Client: What chemical problem does this site pose?

Consultant: The target, an antitoxin SocA-like Panacea domain-containing protein from Sphingomonadaceae, mixes aromatic and aliphatic side chains with charged ones across helices, loops and a strand. A minibinder must cover greasy surface without stranding polar groups. The structures here are computed rather than measured, as is every verdict on whether binding rises, falls or holds.

Client: Here is the target: MALSIMQVAKTIGDLSGWSRSNLEMQKIAYIAEMIYLGRKGAPLIRGNFQAWDNGPVHPELYHWAKMYGSEPISKRAFLHVAPVPAGTDEHDAILSAYKAMKDFSPWEMVDLTHQTDGAWAKHYVPRQRGTVIPRSSIKEEYGIRITEND

And here is the 82-residue starting binder: QEVLRFPRSGDRAALAAVAALSPEDVVAAYREVEKKRPGESMAEYRRRLFASPARRYLTQLFYKNFGKFDTLEDFVEDLARQ

Predicted starting complex, target first:
């Protein structure tokens, strides 16, 4: 059963010590969806990411967190939300996404999602908001980005 | 263990050059890049658009004004009126 974006964002918040802005949360959550789609073939997150000007956005999280502007989102905004339990496939995907992204600046995160062979770029329409990024395209991008490290 | 890898973007000099332009000149540069050219494929257009330092700089400014504007275009229109 797919998780709410709020549960995933809560888990990212806890992993990051609540240091991440709306933009950073969006990008990390998007990569978690990509990883989980690649590993499990099923959606991690309920609802769809959309192709916005600064990369993929989940509208529910955007509207919830927009009052923080570019500042870190407060844990207080998520007190009512249960985190994803450690030791689950869902948590493993979120943790992998956080580790993959944590050392990029916010703009590096945007640039990563703008890769021309990636899912966002295939579906982004300038001057238009709300274009859905199909999960099949996100899964295809996982295959492009994944490498074997033995 | 599988590892995700992403190419890093690194054209800091081009971004610095754009940041030194007036807002009017940055907007003009963006407007030229934003125009899809006759005969240009969508793939060619996206490549040129996403590589644009003017667009990248404007999207950074747009985000710093988070909550005041809903879209990049709304932000650019406002900036052009100043």
């Amino acid at each position: 059963m797919a998780l709410s974006i709020m549960q995933v964002a809560k888990t990212i918040g806890d992993l990051s010590g609540w240091s991440r802005s709306n933009l950073e949360m969006q990008k990390i959550a998007y990569i978690a969806e990509m990883i989980y789609l690649g590993r499990k073939g099923a959606p991690l997150i309920r609802g769809n990411f959309q192709a916005w000007d600064n990369g993929p956005v989940h509208p529910e999280l955007y509207h919830w967190a927009k009052m923080y502007g570019s500042e870190p989102i407060s844990k207080r905004a998520f007190l009512h939300v249960a985190p994803v339990p450690a030791g689950t496939d869902e948590h493993d995907a979120i943790l992998s996404a956080y580790k993959a992204m944590k050392d990029f600046s916010p703009w590096e995160m945007v640039d990563l999602t703008h890769q021309t062979d990636g899912a966002w770029a295939k579906h982004y329409v300038p001057r238009q908001r709300g274009t859905v990024i199909p999960r099949s395209s996100i899964k295809e991008e996982y295959g492009i980005r994944i490498t074997e490290n033995d | 263990q599988e590892v995700l890898r992403f190419p890093r973007s690194g054209d800091r000099a081009a971004l610095a050059a754009v940041a030194a332009l007036s807002p009017e000149d940055v907007v003009a540069a963006y407007r030229e890049v934003e125009k899809k050219r006759p005969g240009e494929s969508m793939a060619e257009y996206r490549r040129r658009l996403f590589a644009s330092p003017a667009r990248r700089y404007l999207t950074q400014l747009f985000y710093k004004n988070f909550g005041k504007f809903d879209t990049l275009e709304d932000f650019v229109e406002d900036l052009a009126r100043q």

Each trial alters the parent sequence, meaning the best binder so far. What does L49→T do?

Consultant: Binder L49, in helix 3, only grazes target P126. The change comes out far behind in the prediction and is dropped. No reliable pose emerges, so contacts cannot explain it; a small polar residue may support the helix poorly.

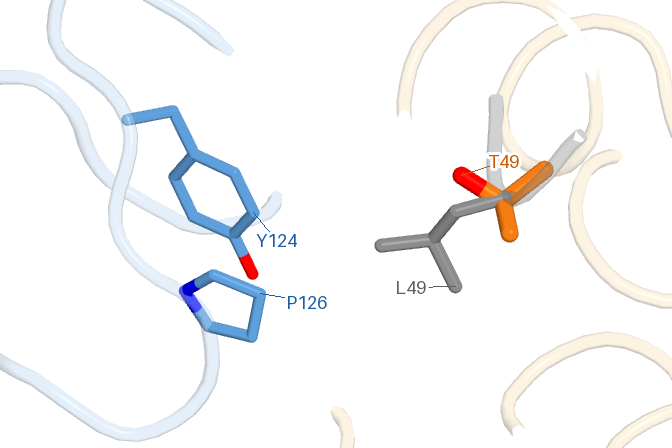
L49→T beside target Y124 and P126, with the old side chain gray, the new one orange and target residues blue. Here and below, any dashes link polar atoms that lie close in one sampled model; some don't hold up in repeat predictions, and the text doesn't count them.

Client: What about L49→A with F50→H?

Consultant: Next to L49, binder F50 rests against target W120, A121 and Y124. The pair is inferior by the score and is discarded. The pose is again uncertain. Lost hydrophobic bulk is a plausible cause, but neither change can be singled out.

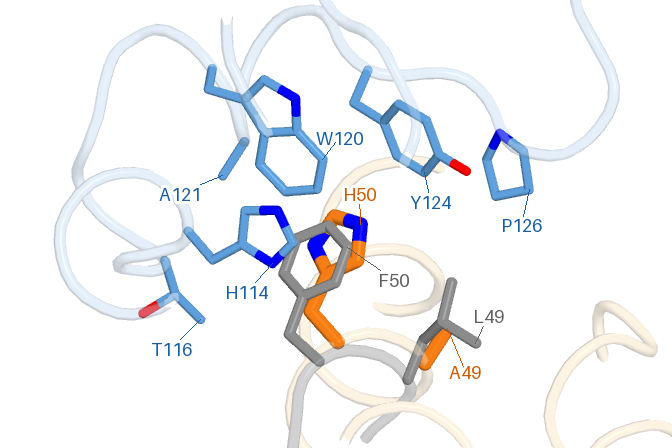
L49→A and F50→H near target W120, A121, Y124 and P126.

Client: And T59→I with Q60→K?

Consultant: In binder helix 4, T59 brushes target D53, N54 and W107, while Q60 lies against W107. Predicted affinity increases, and both changes enter the parent sequence. I59 packs against D53 and W107, and K60 keeps the tryptophan contact. Extra nonpolar surface around that ring may outweigh hydrogen bonds lost elsewhere, though the credit is shared.

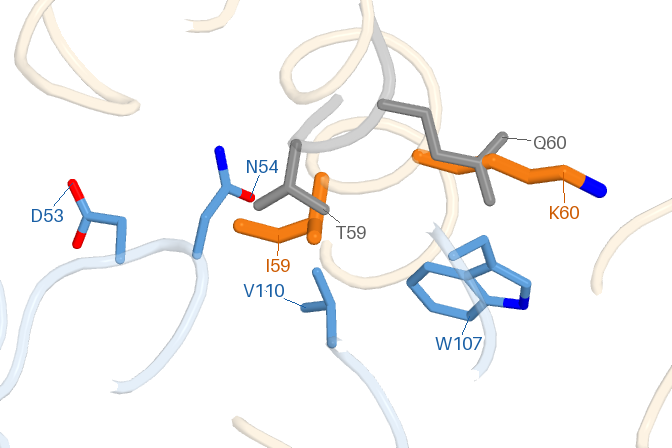
T59→I and Q60→K with target D53, N54, W107 and V110.

Client: How does R55→Y fare?

Consultant: Binder R55, also in helix 4, hydrogen-bonds to target Y124. The change is predicted to be neutral, so arginine stays. Tyrosine only skims target D53, H114, W120 and Y124, suggesting that the hydrogen bond is dispensable.

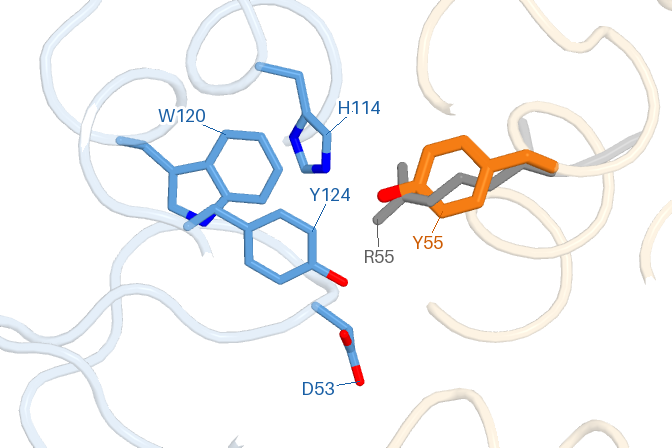
R55→Y among target D53, H114, W120 and Y124.

Client: Suppose R55→Y comes with F62→L?

Consultant: Besides R55's bond to target Y124, this involves F62 in helix 4, which leans on target N54. The pair comes out level in the prediction and is not kept. Here Y55 makes the bond to Y124, and L62 still reaches N54, so that contact apparently needs no ring.

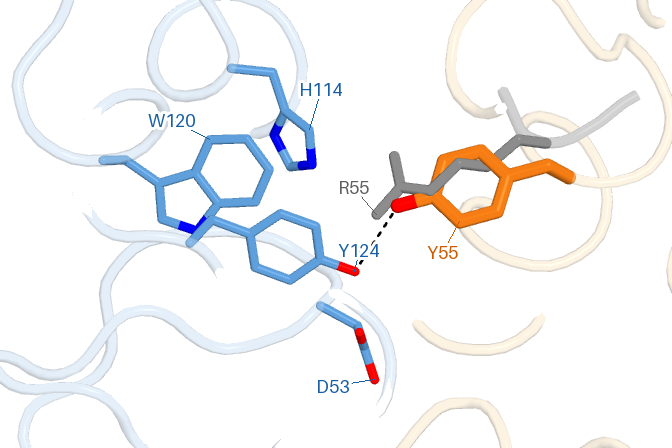
R55→Y with target D53, H114, W120 and Y124.

Client: What happens with Y63→T?

Consultant: Binder Y63, in helix 4, sits against target P106 and W107. Threonine is superior by the score and joins the parent sequence. It touches target L23 and P106, while binder L15 now meets W107. The smaller side chain probably lets these surfaces settle together.

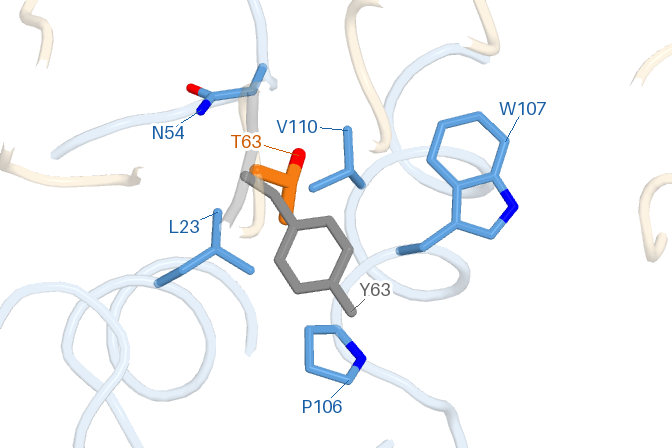
Y63→T near target L23, P106, W107 and V110.

Client: And F62→W?

Consultant: Binder F62 still rests on target N54. Predicted affinity decreases, so phenylalanine remains. Tryptophan reaches target D53 as well, but binder T63 loses target P106 and binder F66 loses target V57. The larger ring may push its neighbors out of place.

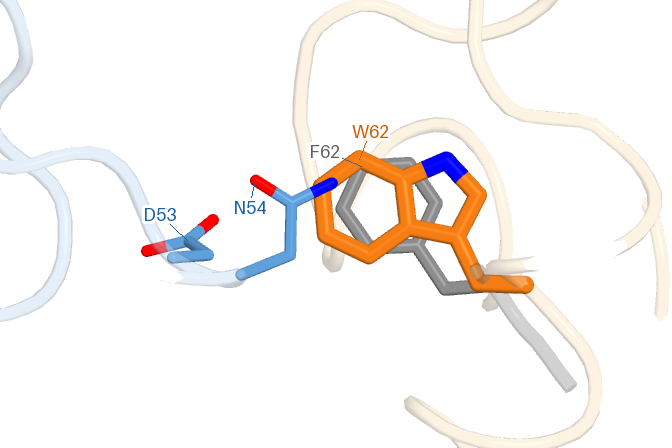
F62→W beside target D53 and N54.

Client: What does E34→K do?

Consultant: E34, in binder helix 2, forms a salt bridge with target R127. The reversal is predicted to be deleterious and is rejected. Lysine sets one positive charge beside another, and binder E73 also loses its bridge to R127. Repulsion is the likely cause.

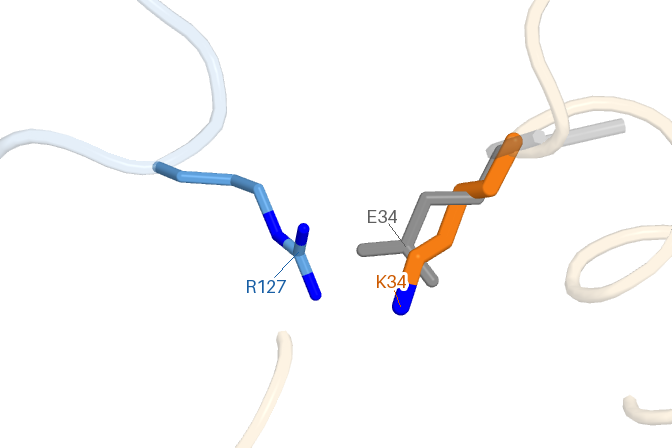
E34→K next to target R127.

Client: How about P7→D with R55→M?

Consultant: Binder loop residue P7 contacts target Q115, and R55 bonds to target Y124. Predicted affinity holds about steady, leaving the parent sequence as it is. D7 hydrogen-bonds to Q115 through its backbone, while M55 hardly reaches Y124. Position 55 again seems tolerant.

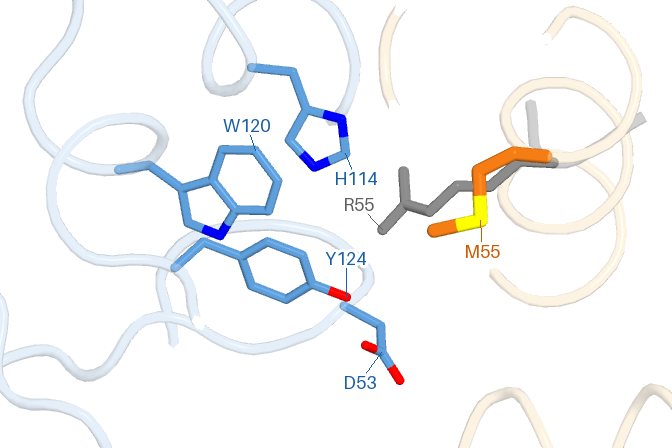
R55→M with target D53, H114, W120 and Y124.

Client: And L4→V with L15→S?

Consultant: L4, on the binder's strand, nestles against target I35, Y142, R145 and I146; L15, in helix 1, touches target W107. The pair is predicted to be neutral and is set aside. Valine retains I35 and Y142, while serine has no lasting contact. Binder Y45 and T63 gain packing, which may compensate.

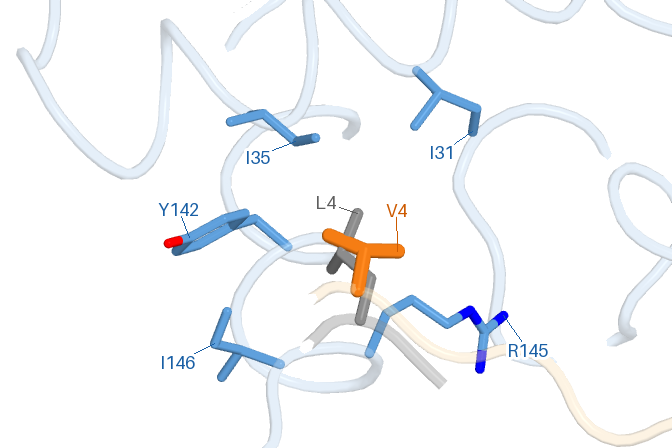
L4→V among target I31, I35, Y142, R145 and I146.

Client: What of L49→I with I59→P?

Consultant: In this parent sequence, L49 packs against target P126, and I59 against target D53 and W107. The pair comes out behind in the prediction and is dropped. I49 keeps P126, but P59 merely brushes target N54, V110 and H114. Proline lacks the backbone hydrogen a helix needs, making it the likelier culprit, though it is not tested alone.

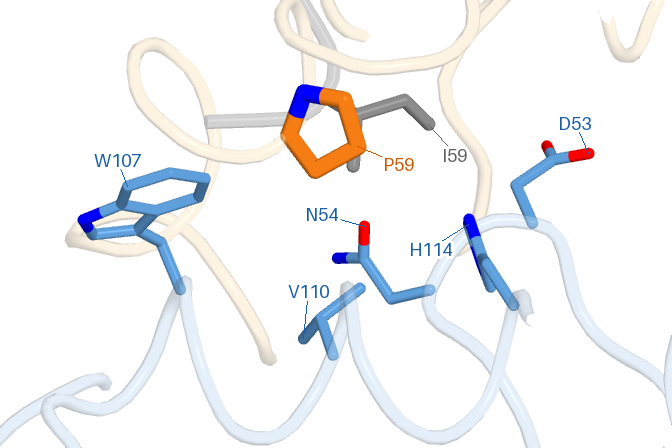
I59→P near target D53, N54, W107, V110 and H114.

Client: And T63→L with G67→W?

Consultant: Binder T63 contacts target L23 and P106, and G67, in the following loop, lightly touches target Y62 and K66. Predicted affinity decreases sharply, so neither is kept. L63 meets target L23, N54, W107 and V110, and W67 meets target G69 and S70. Yet binder F66 loses target N22, L23 and Q26, suggesting that the added bulk dislodges it.

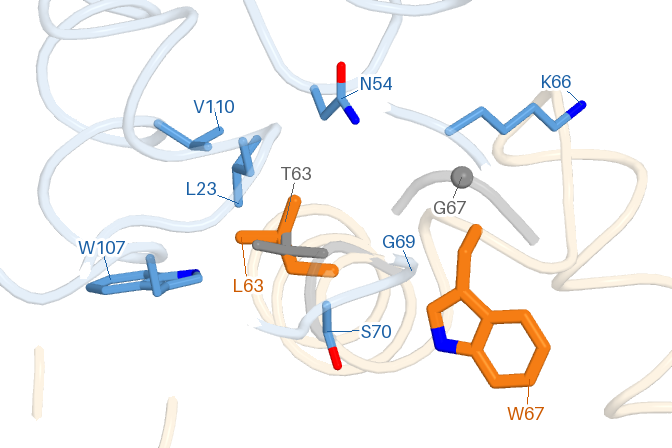
T63→L and G67→W with target L23, N54, G69, S70, W107 and V110.

Client: What does Q1→G with F62→L do?

Consultant: Binder Q1 pairs backbone to backbone with target N149, and F62 lies on target N54. The combination is superior by the score and becomes the parent sequence. G1 preserves the pairing, and L62 only skims target D53 and N54. Binder V3 gains packing on N149, and binder I59 on N54 and target H114. Leucine may leave I59 more room, but its earlier pairing was neutral, so the credit is uncertain.

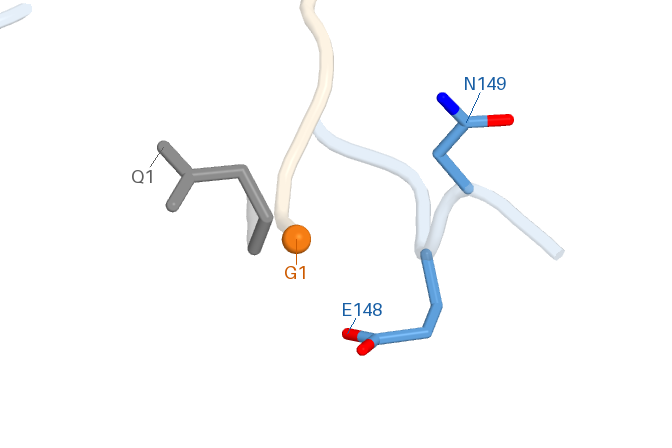
Q1→G beside target E148 and N149.

Client: How about P7→Q with F66→Q?

Consultant: Binder P7 makes a backbone hydrogen bond to target Q115. F66, in the loop after helix 4, is surrounded by target N22, L23, Q26, N54, V57 and Y62. The pair is predicted to be deleterious and is discarded. Q7 keeps its bond, but Q66 retains only L23, which points toward the lost aromatic packing.

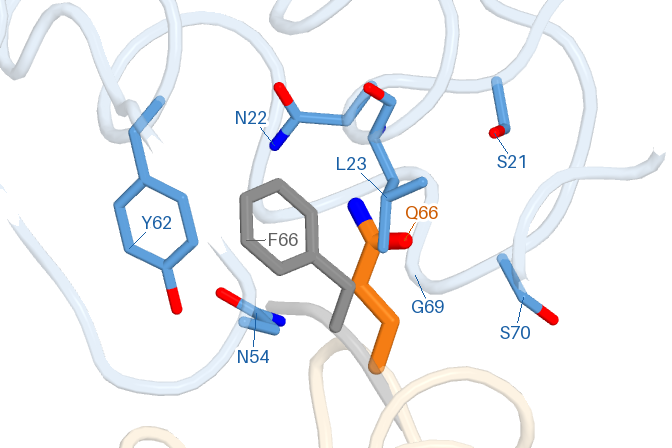
F66→Q near target N22, L23, N54 and Y62.

Client: And Y45→W with F66→Q?

Consultant: Y45, in binder helix 3, has no stable target contact here, while F66 fills that pocket. This version is inferior by the score and is not adopted. W45 reaches target P126, and Q66 touches target L23 and hydrogen-bonds to its backbone. These gains apparently cannot replace the ring.

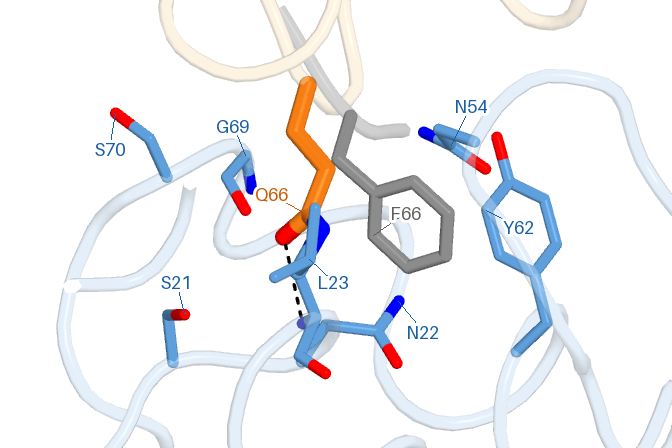
F66→Q with target S21, N22, L23, N54 and Y62.

Client: What about K64→E with F66→Q?

Consultant: Binder K64, in helix 4, just grazes target S70, near F66's pocket. Predicted affinity decreases, and the parent sequence stands. E64 makes no lasting contact. Q66 hydrogen-bonds to target S21 and the L23 backbone and touches S70, but these seem a poor trade for broad packing.

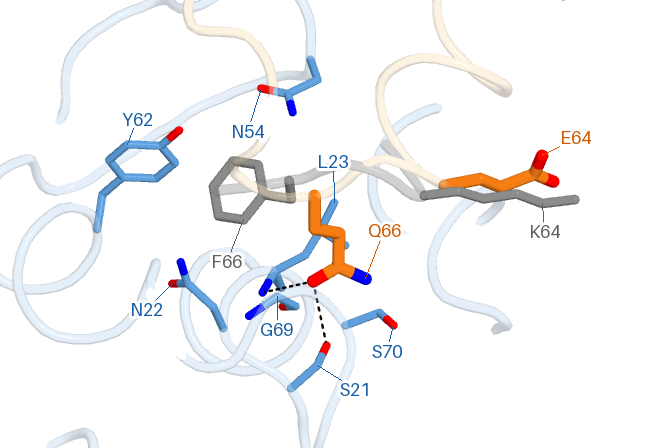
K64→E and F66→Q near target S21, L23, Y62 and S70.

Client: And R55→Y with F66→Q?

Consultant: Binder R55 bonds to target Y124, and F66 occupies its pocket. The pair comes out behind in the prediction and is dropped. Y55 hydrogen-bonds to target H114, and Q66 to the backbones of target L23 and S70. R55→Y was neutral earlier, and every pair containing F66→Q loses, which implicates glutamine without isolating it.

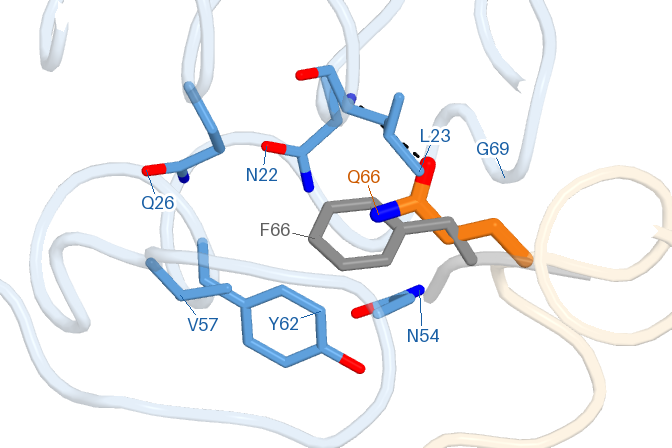
F66→Q among target N22, L23, Q26, N54, V57 and Y62.

Client: Which design is best overall?

Consultant: The one carrying Q1→G, T59→I, Q60→K, F62→L and Y63→T. It comes out far ahead of the start in the prediction, with a confidently modelled interface: GEVLRFPRSGDRAALAAVAALSPEDVVAAYREVEKKRPGESMAEYRRRLFASPARRYLIKLLTKNFGKFDTLEDFVEDLARQ

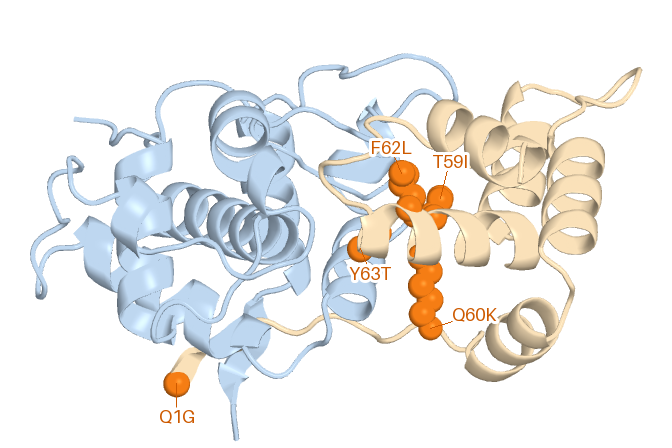
The final complex, target pale blue and binder pale orange, with side chains that differ from the start as orange spheres.

Client: So what does this target want from a binder?

Consultant: The predictions favor a phenyl ring at binder position 66, in the pocket around target L23, V57 and Y62, and compact threonine at 63. They favor isoleucine at 59 together with lysine at 60 against target W107, and an acid at 34 facing target R127. Hydrophobic L49 and F50 appear worth keeping near target Y124 and P126, as does the binder strand's backbone pairing with target R145, T147 and N149. Binder positions 7 and 55 seem more forgiving.

They disfavor threonine at 49, lysine at 34 and tryptophan at 62. On the evidence of paired changes, also avoid proline at 59, added bulk at 63 and 67, and glutamine at 66.